Student: Which surface of the target does this nanobody cover?

Tutor: The target is a cupin type-2 domain-containing protein from Eubacteriales, and the nanobody covers a patch of beta strands and adjoining loops. Every structure here is predicted, and every verdict on binding is computed from those models rather than measured.

Student: Here is the target: MEIVNFLRQPAQIESVHGGEGLCRNCRVLGPESFDTPVRFLYYTVLPSGASFGEHTHGDDNEVYLVLEGSGLYSMNGEAASVEAGDVLINKPFAFHFLKNTGDSEMRVLVFEVYNR

And the starting nanobody: QVQLVESGGGLVQAGGSLRLSCAASGRLDDRYVVGWFRQAPGKEREIVGAILIAEGGTYYADSVRGRVTISRDYAQNTVYLQMNSLKPEDTAVYYCAAARVPGILKFSDPEQYDYWGQGTQVTVSS

This is the structural model for those sequences.
Amino acid sequence: MEIVNFLRQPAQIESVHGGEGLCRNCRVLGPESFDTPVRFLYYTVLPSGASFGEHTHGDDNEVYLVLEGSGLYSMNGEAASVEAGDVLINKPFAFHFLKNTGDSEMRVLVFEVYNR
Amino acid sequence: QVQLVESGGGLVQAGGSLRLSCAASGRLDDRYVVGWFRQAPGKEREIVGAILIAEGGTYYADSVRGRVTISRDYAQNTVYLQMNSLKPEDTAVYYCAAARVPGILKFSDPEQYDYWGQGTQVTVSS
């Protein structure tokens, strides 16, 4: 049985995908924890004005779960305001971007499932 | 609130390059999208590409992908469309447009843009 509390895991202070600002980026689980094609689970805290820079992935889905805060999200020629409770699905090969446009921290869980 | 002025159009030979400019007179905060559209004679206005001002993303129509680049000059409040390897089918009036993101904004939908420039003619000769 594997139990990990992502609120108590160490985080790196870093730019995410060349975005603005520095985020607290925590790799909660890696591929070693999964028997299925889940690549990772991250917990990331974006200070106000920080962003995940625009980027793309290969043949996978990447999912952002917004736990707290609000922001601006874009994917493949569409953009939307997002808030806590939103689940954002980055389609395979899609260019995507997320920015904390609120006044407080934005807290996001991120996981990625690849196609074999 | 926002006024847009295009410049840089003109006559260019096939295979050549041209850079269009879109100067904005109003504030373009992080929630703005600037799109480049074109309209050839007898055709509907179509997206060329767009940029999210937050430096989040660029979008390019398939017909121009790999041949165009959209960029922004923060100091000049200006968005550029660099076009390379121009073809006669690129001949059109090119428009700059801007919209502020509401709940959802589709970059390719001209009806979602609130502000439009007057357009600049690009003519590509063979």

How do they meet?

Tutor: Numbering runs sequentially along each chain, without an antibody scheme. In the binder's CDR3, G103, L105 and F107 form backbone hydrogen bonds with target S81, A79 and G77, respectively. Binder F107 also lies against target G77, E78 and A79, and binder V101 against L72, A79 and A80. CDR2 touches target E54, L72, G77 and F97, while CDR1 reaches S81, K99 and T101. This is our first reference, meaning the best design so far, on which each new one is built.

Student: What do the binder mutations D30N and F107S do?

Tutor: The modelled interaction gets much weaker. Binder D30 has a salt bridge with target K99, which neutral asparagine cannot keep, and serine lacks the ring that covers target G77 to A79. The design has no reliable pose, and either mutation could be responsible.

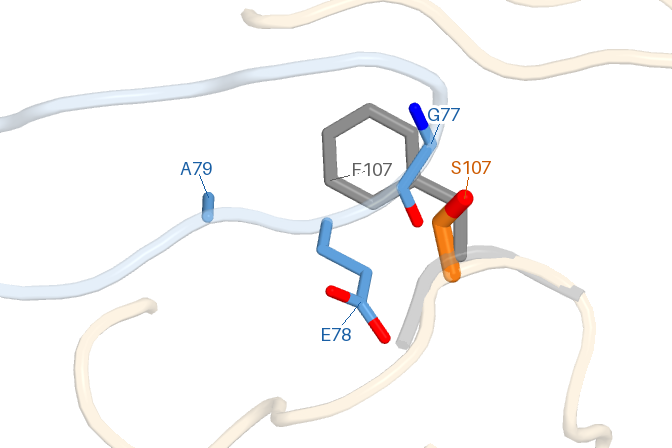
F107S is overlaid on the reference pose by target G77, E78 and A79, with the old side chain gray, the new one orange and the target blue. Throughout, dashed lines are the polar contacts of just the one model drawn; some don't hold up in repeat predictions, and the text doesn't count them.

Student: And D30N with L52Q?

Tutor: That pair is predicted to destabilize the complex greatly. Binder L52 rests on target L72 and F97, a hydrophobic patch that probably suits polar glutamine poorly. The new contacts are uncertain, though, and D30N may contribute.

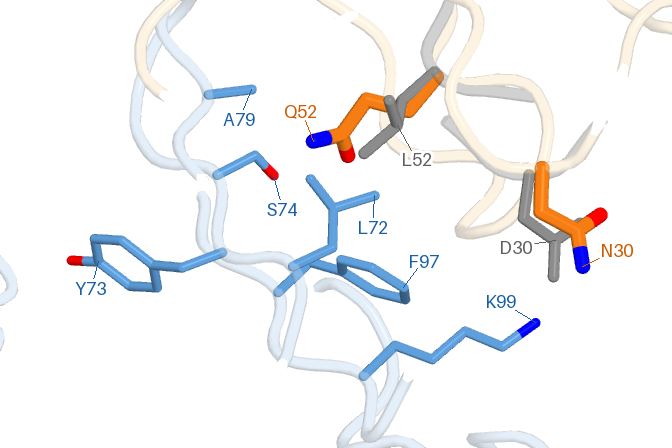
L52Q and D30N are overlaid on the reference pose near target L72, F97 and K99.

Student: What about F107P alone?

Tutor: The modelled interface deteriorates sharply, leaving no trustworthy pose. Proline has neither an aromatic ring nor a backbone NH, so it could disturb both the packing and the hydrogen bond to target G77.

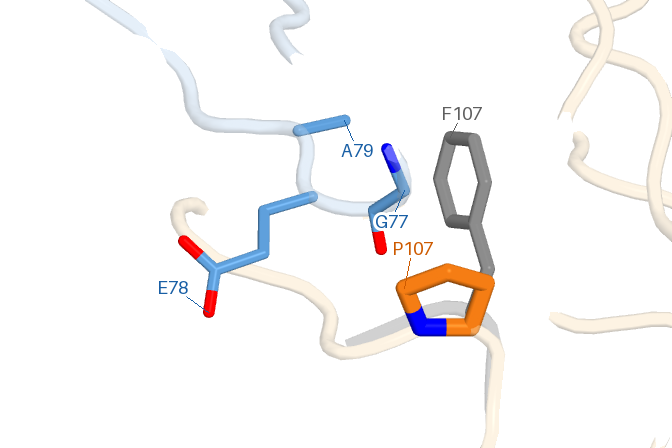
F107P is superimposed on the reference pose beside target G77, E78 and A79.

Student: How does V101I fare?

Tutor: The modelled interaction gets weaker. Valine sits against target L72, A79 and A80, and isoleucine adds just one carbon. Space may be tight there, but the design cannot be placed reliably enough to tell.

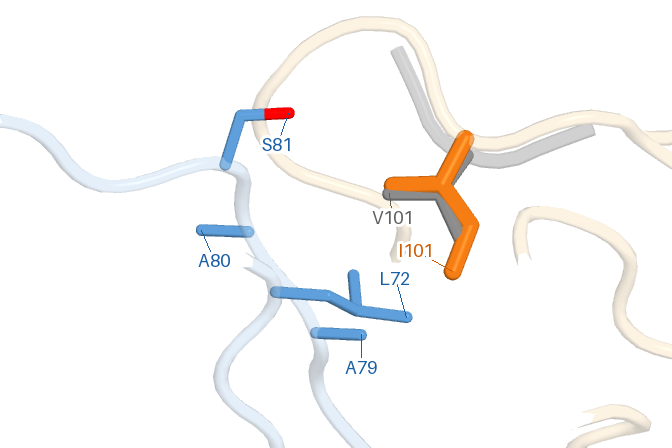
V101I is shown with target L72, A79, A80 and S81.

Student: Suppose L52G is combined with V101R?

Tutor: A large destabilization of the complex is predicted, with no dependable pose. Both original residues touch target L72. Glycine removes one hydrophobic side chain and arginine makes the other long and charged, so either could spoil that packing.

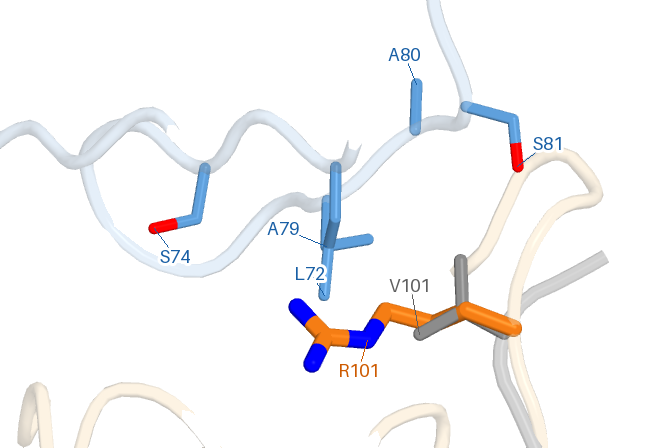
V101R is overlaid on the reference pose near target L72, A79 and A80.

Student: What happens with F107I?

Tutor: The modelled interface deteriorates badly, and the new contacts are unresolved. Isoleucine is still hydrophobic, so that property alone seems insufficient. A flat ring may fit better over target G77, where the lack of a side chain exposes the backbone.

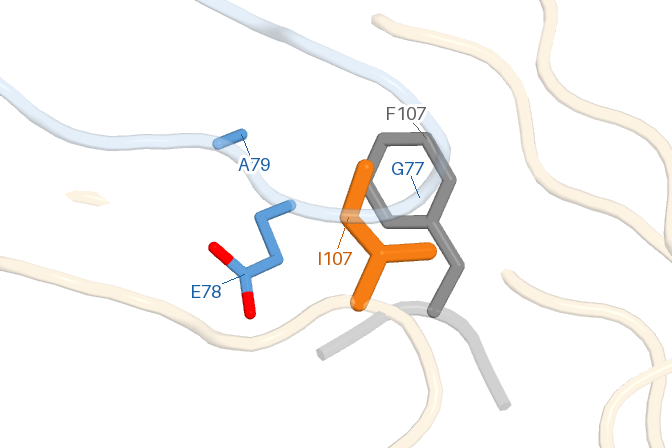
F107I appears beside target G77, E78 and A79.

Student: And T58R together with L105F?

Tutor: The modelled interface improves, and this design becomes the reference. Binder residue 58 keeps its backbone hydrogen bond to target E54, and residue 105 its backbone pairing with target A79. Binder L52 gains packing on A79, while the bonds from binder R31 to target T101 and binder G103 to target S81 disappear. These shifts don't clearly explain the gain, and neither mutation can be credited alone.

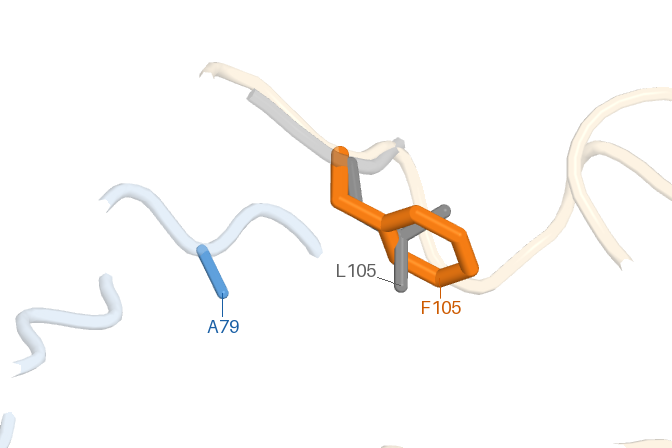
L105F is shown next to target A79.

Student: What does G103K do on that background?

Tutor: It is predicted to stabilize the complex, so it is carried forward. The glycine only grazes the target, whereas K103 hydrogen-bonds with the backbone of target S81 and forms a salt bridge with target D86. A long, positive side chain seems well suited to reaching that acid. Elsewhere, binder A54 and P102 gain hydrogen bonds to target K99 and S81, and binder R58 gains a salt bridge with target E54, though binder R31 loses its bond to S81.

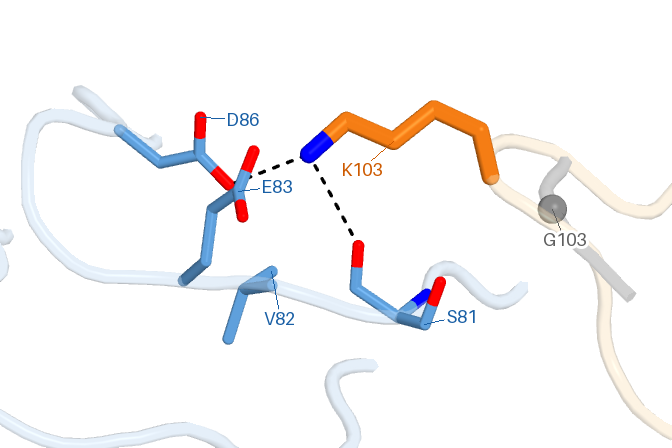
G103K is shown with target S81, V82, E83 and D86.

Student: How about G56I and F105V?

Tutor: The modelled interaction becomes far weaker. Binder I56 packs against target F97, which glycine hardly reaches, but binder L52 loses F97, and the A54 bond to target K99 and the R58 salt bridge go too. V105 retains its contacts with target A79. Isoleucine may crowd CDR2, or the ring at 105 may matter.

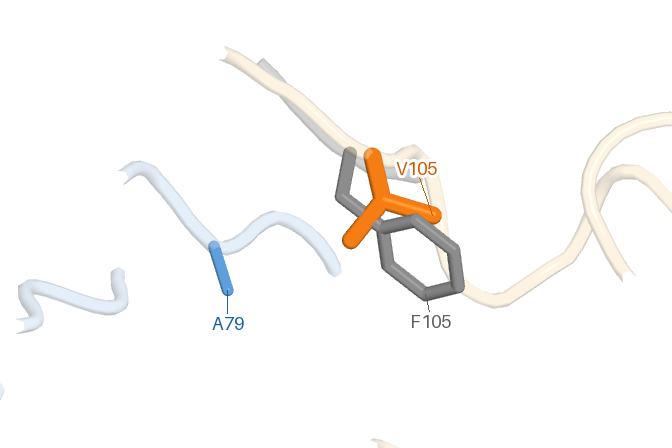
F105V appears beside target A79.

Student: What comes of L52E with F107L?

Tutor: They are predicted to destabilize the complex severely, and no pose is convincing. Glutamate brings a charge to where leucine meets target L72, A79 and F97, while binder position 107 again loses its ring. Both are plausible costs.

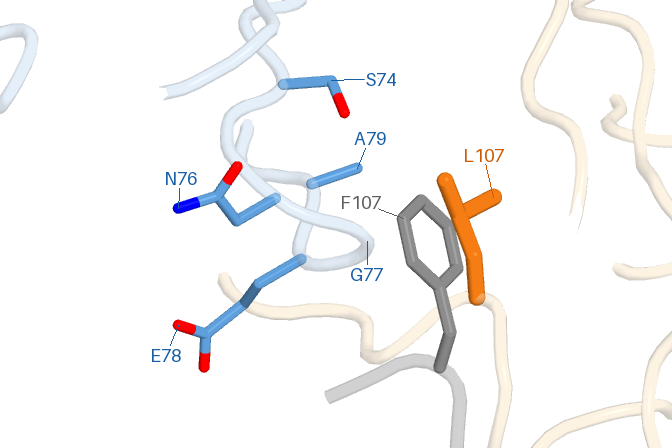
F107L is shown with target S74 and N76 through A79.

Student: And P102T with K103R?

Tutor: The modelled interaction is essentially unchanged, so the reference stays. Arginine preserves the salt bridge with target D86. Both new residues still hydrogen-bond to target S81, but no longer backbone to backbone. Binder A54 also loses its bond to target K99, and F105 its packing on target A79, without an evident net cost.

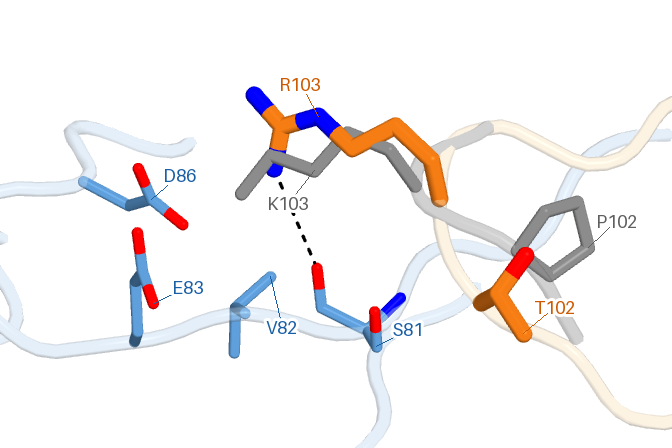
K103R and P102T appear with target S81, V82, E83 and D86.

Student: What does reversing a charge with R58E do?

Tutor: The modelled interface holds about steady, and the reference keeps R58. Glutamate gives up the hydrogen bond and salt bridge to target E54 and puts like charges close together. The contacts would suggest a penalty, so this pairing probably contributes little.

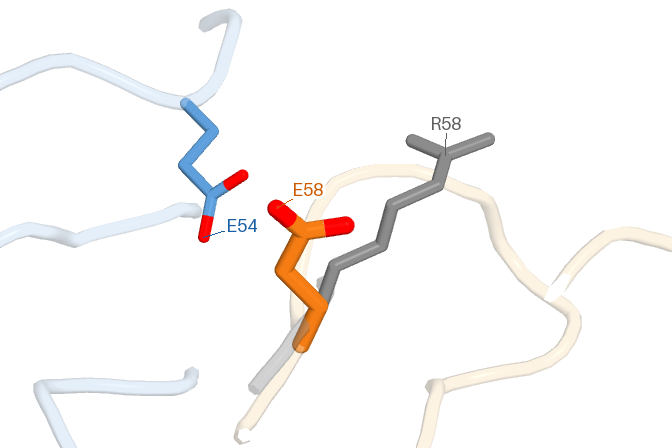
R58E is shown beside target E54.

Student: What if K103R comes with E55N?

Tutor: The modelled interaction gets stronger, and both mutations enter the reference. R103 keeps the lysine's bonds to target S81 and D86, including the backbone pairing. Binder E55 lightly brushes target E20 and F97, and N55 only F97, while R58 loses its salt bridge. Removing an acid near E20 may ease repulsion, but neither mutation is tested alone.

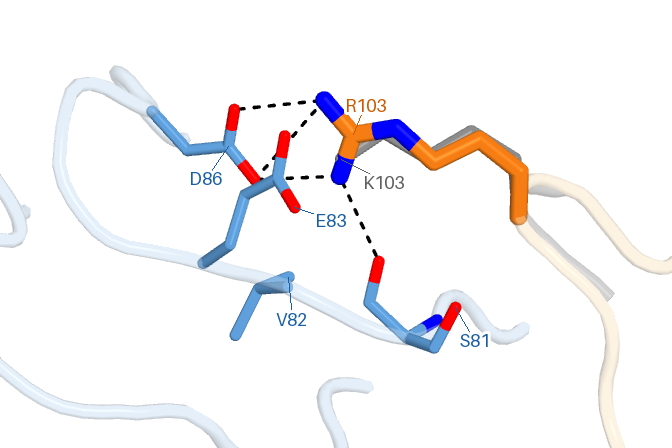
K103R appears with target S81, V82, E83 and D86.

Student: How do F105S and F107H fare?

Tutor: The modelled interface deteriorates greatly. Binder S105 hydrogen-bonds to the backbone of target A79, but loses the phenylalanine's packing and backbone pairing. H107 retains packing only on target E78 and loses the bond to G77. Binder Y59 leaves G77 too, and R103 loses its backbone pairing with S81. New contacts, including binder N55 on target F97 and R103 on target E83, apparently cannot compensate.

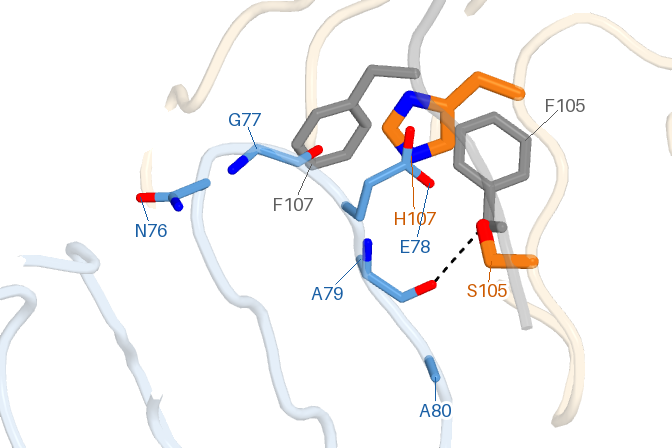
F107H and F105S are shown along target N76 through A80.

Student: And L52I with F105V?

Tutor: A much weaker modelled interaction results. Leucine packs against target L72 and A79, whereas I52 only skims L72 and S74. V105 keeps its backbone bond to A79 but loses the packing. Binder P102 loses its backbone pairing with target S81, although N55 gains contact with target F97. Both new side chains branch close to the backbone, which may fit poorly here, but their effects cannot be separated.

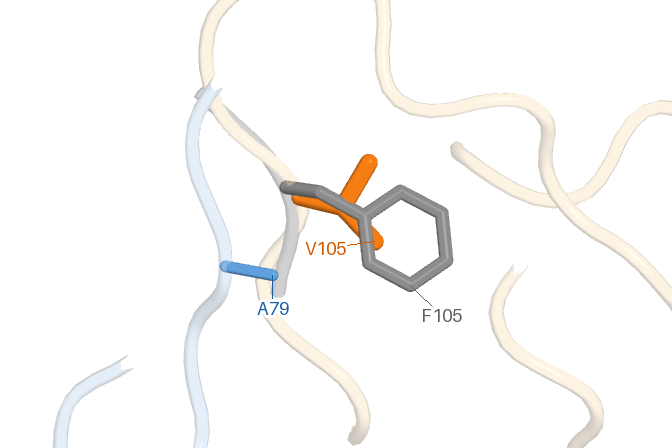
F105V is drawn next to target A79.

Student: Which design comes out best overall?

Tutor: The one carrying E55N, T58R, G103R and L105F relative to the start. Its modelled interaction is far stronger than the starting one, though confidence in the predicted interface is moderate. Its sequence is: QVQLVESGGGLVQAGGSLRLSCAASGRLDDRYVVGWFRQAPGKEREIVGAILIANGGRYYADSVRGRVTISRDYAQNTVYLQMNSLKPEDTAVYYCAAARVPRIFKFSDPEQYDYWGQGTQVTVSS

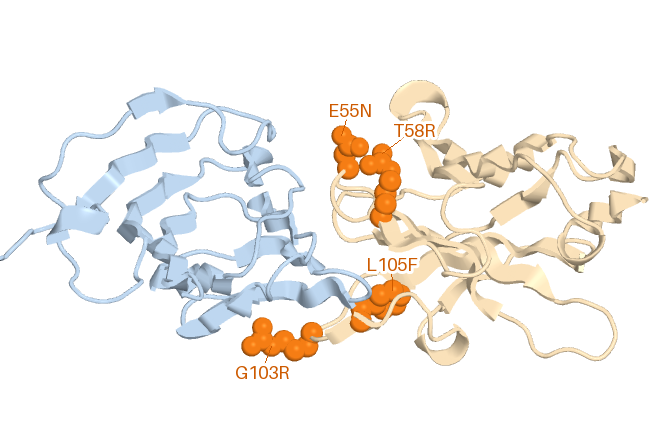
The whole final complex shows the target in pale blue, the binder in pale orange and the side chains changed from the start as orange spheres.

Student: So what does this target want from a binder?

Tutor: The predictions favor a CDR3 that pairs its backbone with target G77, A79 and S81 and covers that stretch with well-fitting side chains. Single mutations give the clearest support to phenylalanine at binder 107, valine at 101, and a long positive residue at 103 within reach of target D86. Paired mutations also point to leucine at 52, against target L72 and A79, and phenylalanine at 105, over A79. Charge at binder 58 seems to matter little.

The models disfavor replacing F107 or enlarging V101. Designs that put polar residues on the hydrophobic patch, or beta-branched ones at binder 52, 56 or 105, also fare poorly, although those mutations always come with a partner. On this surface, shape appears to matter alongside hydrophobicity.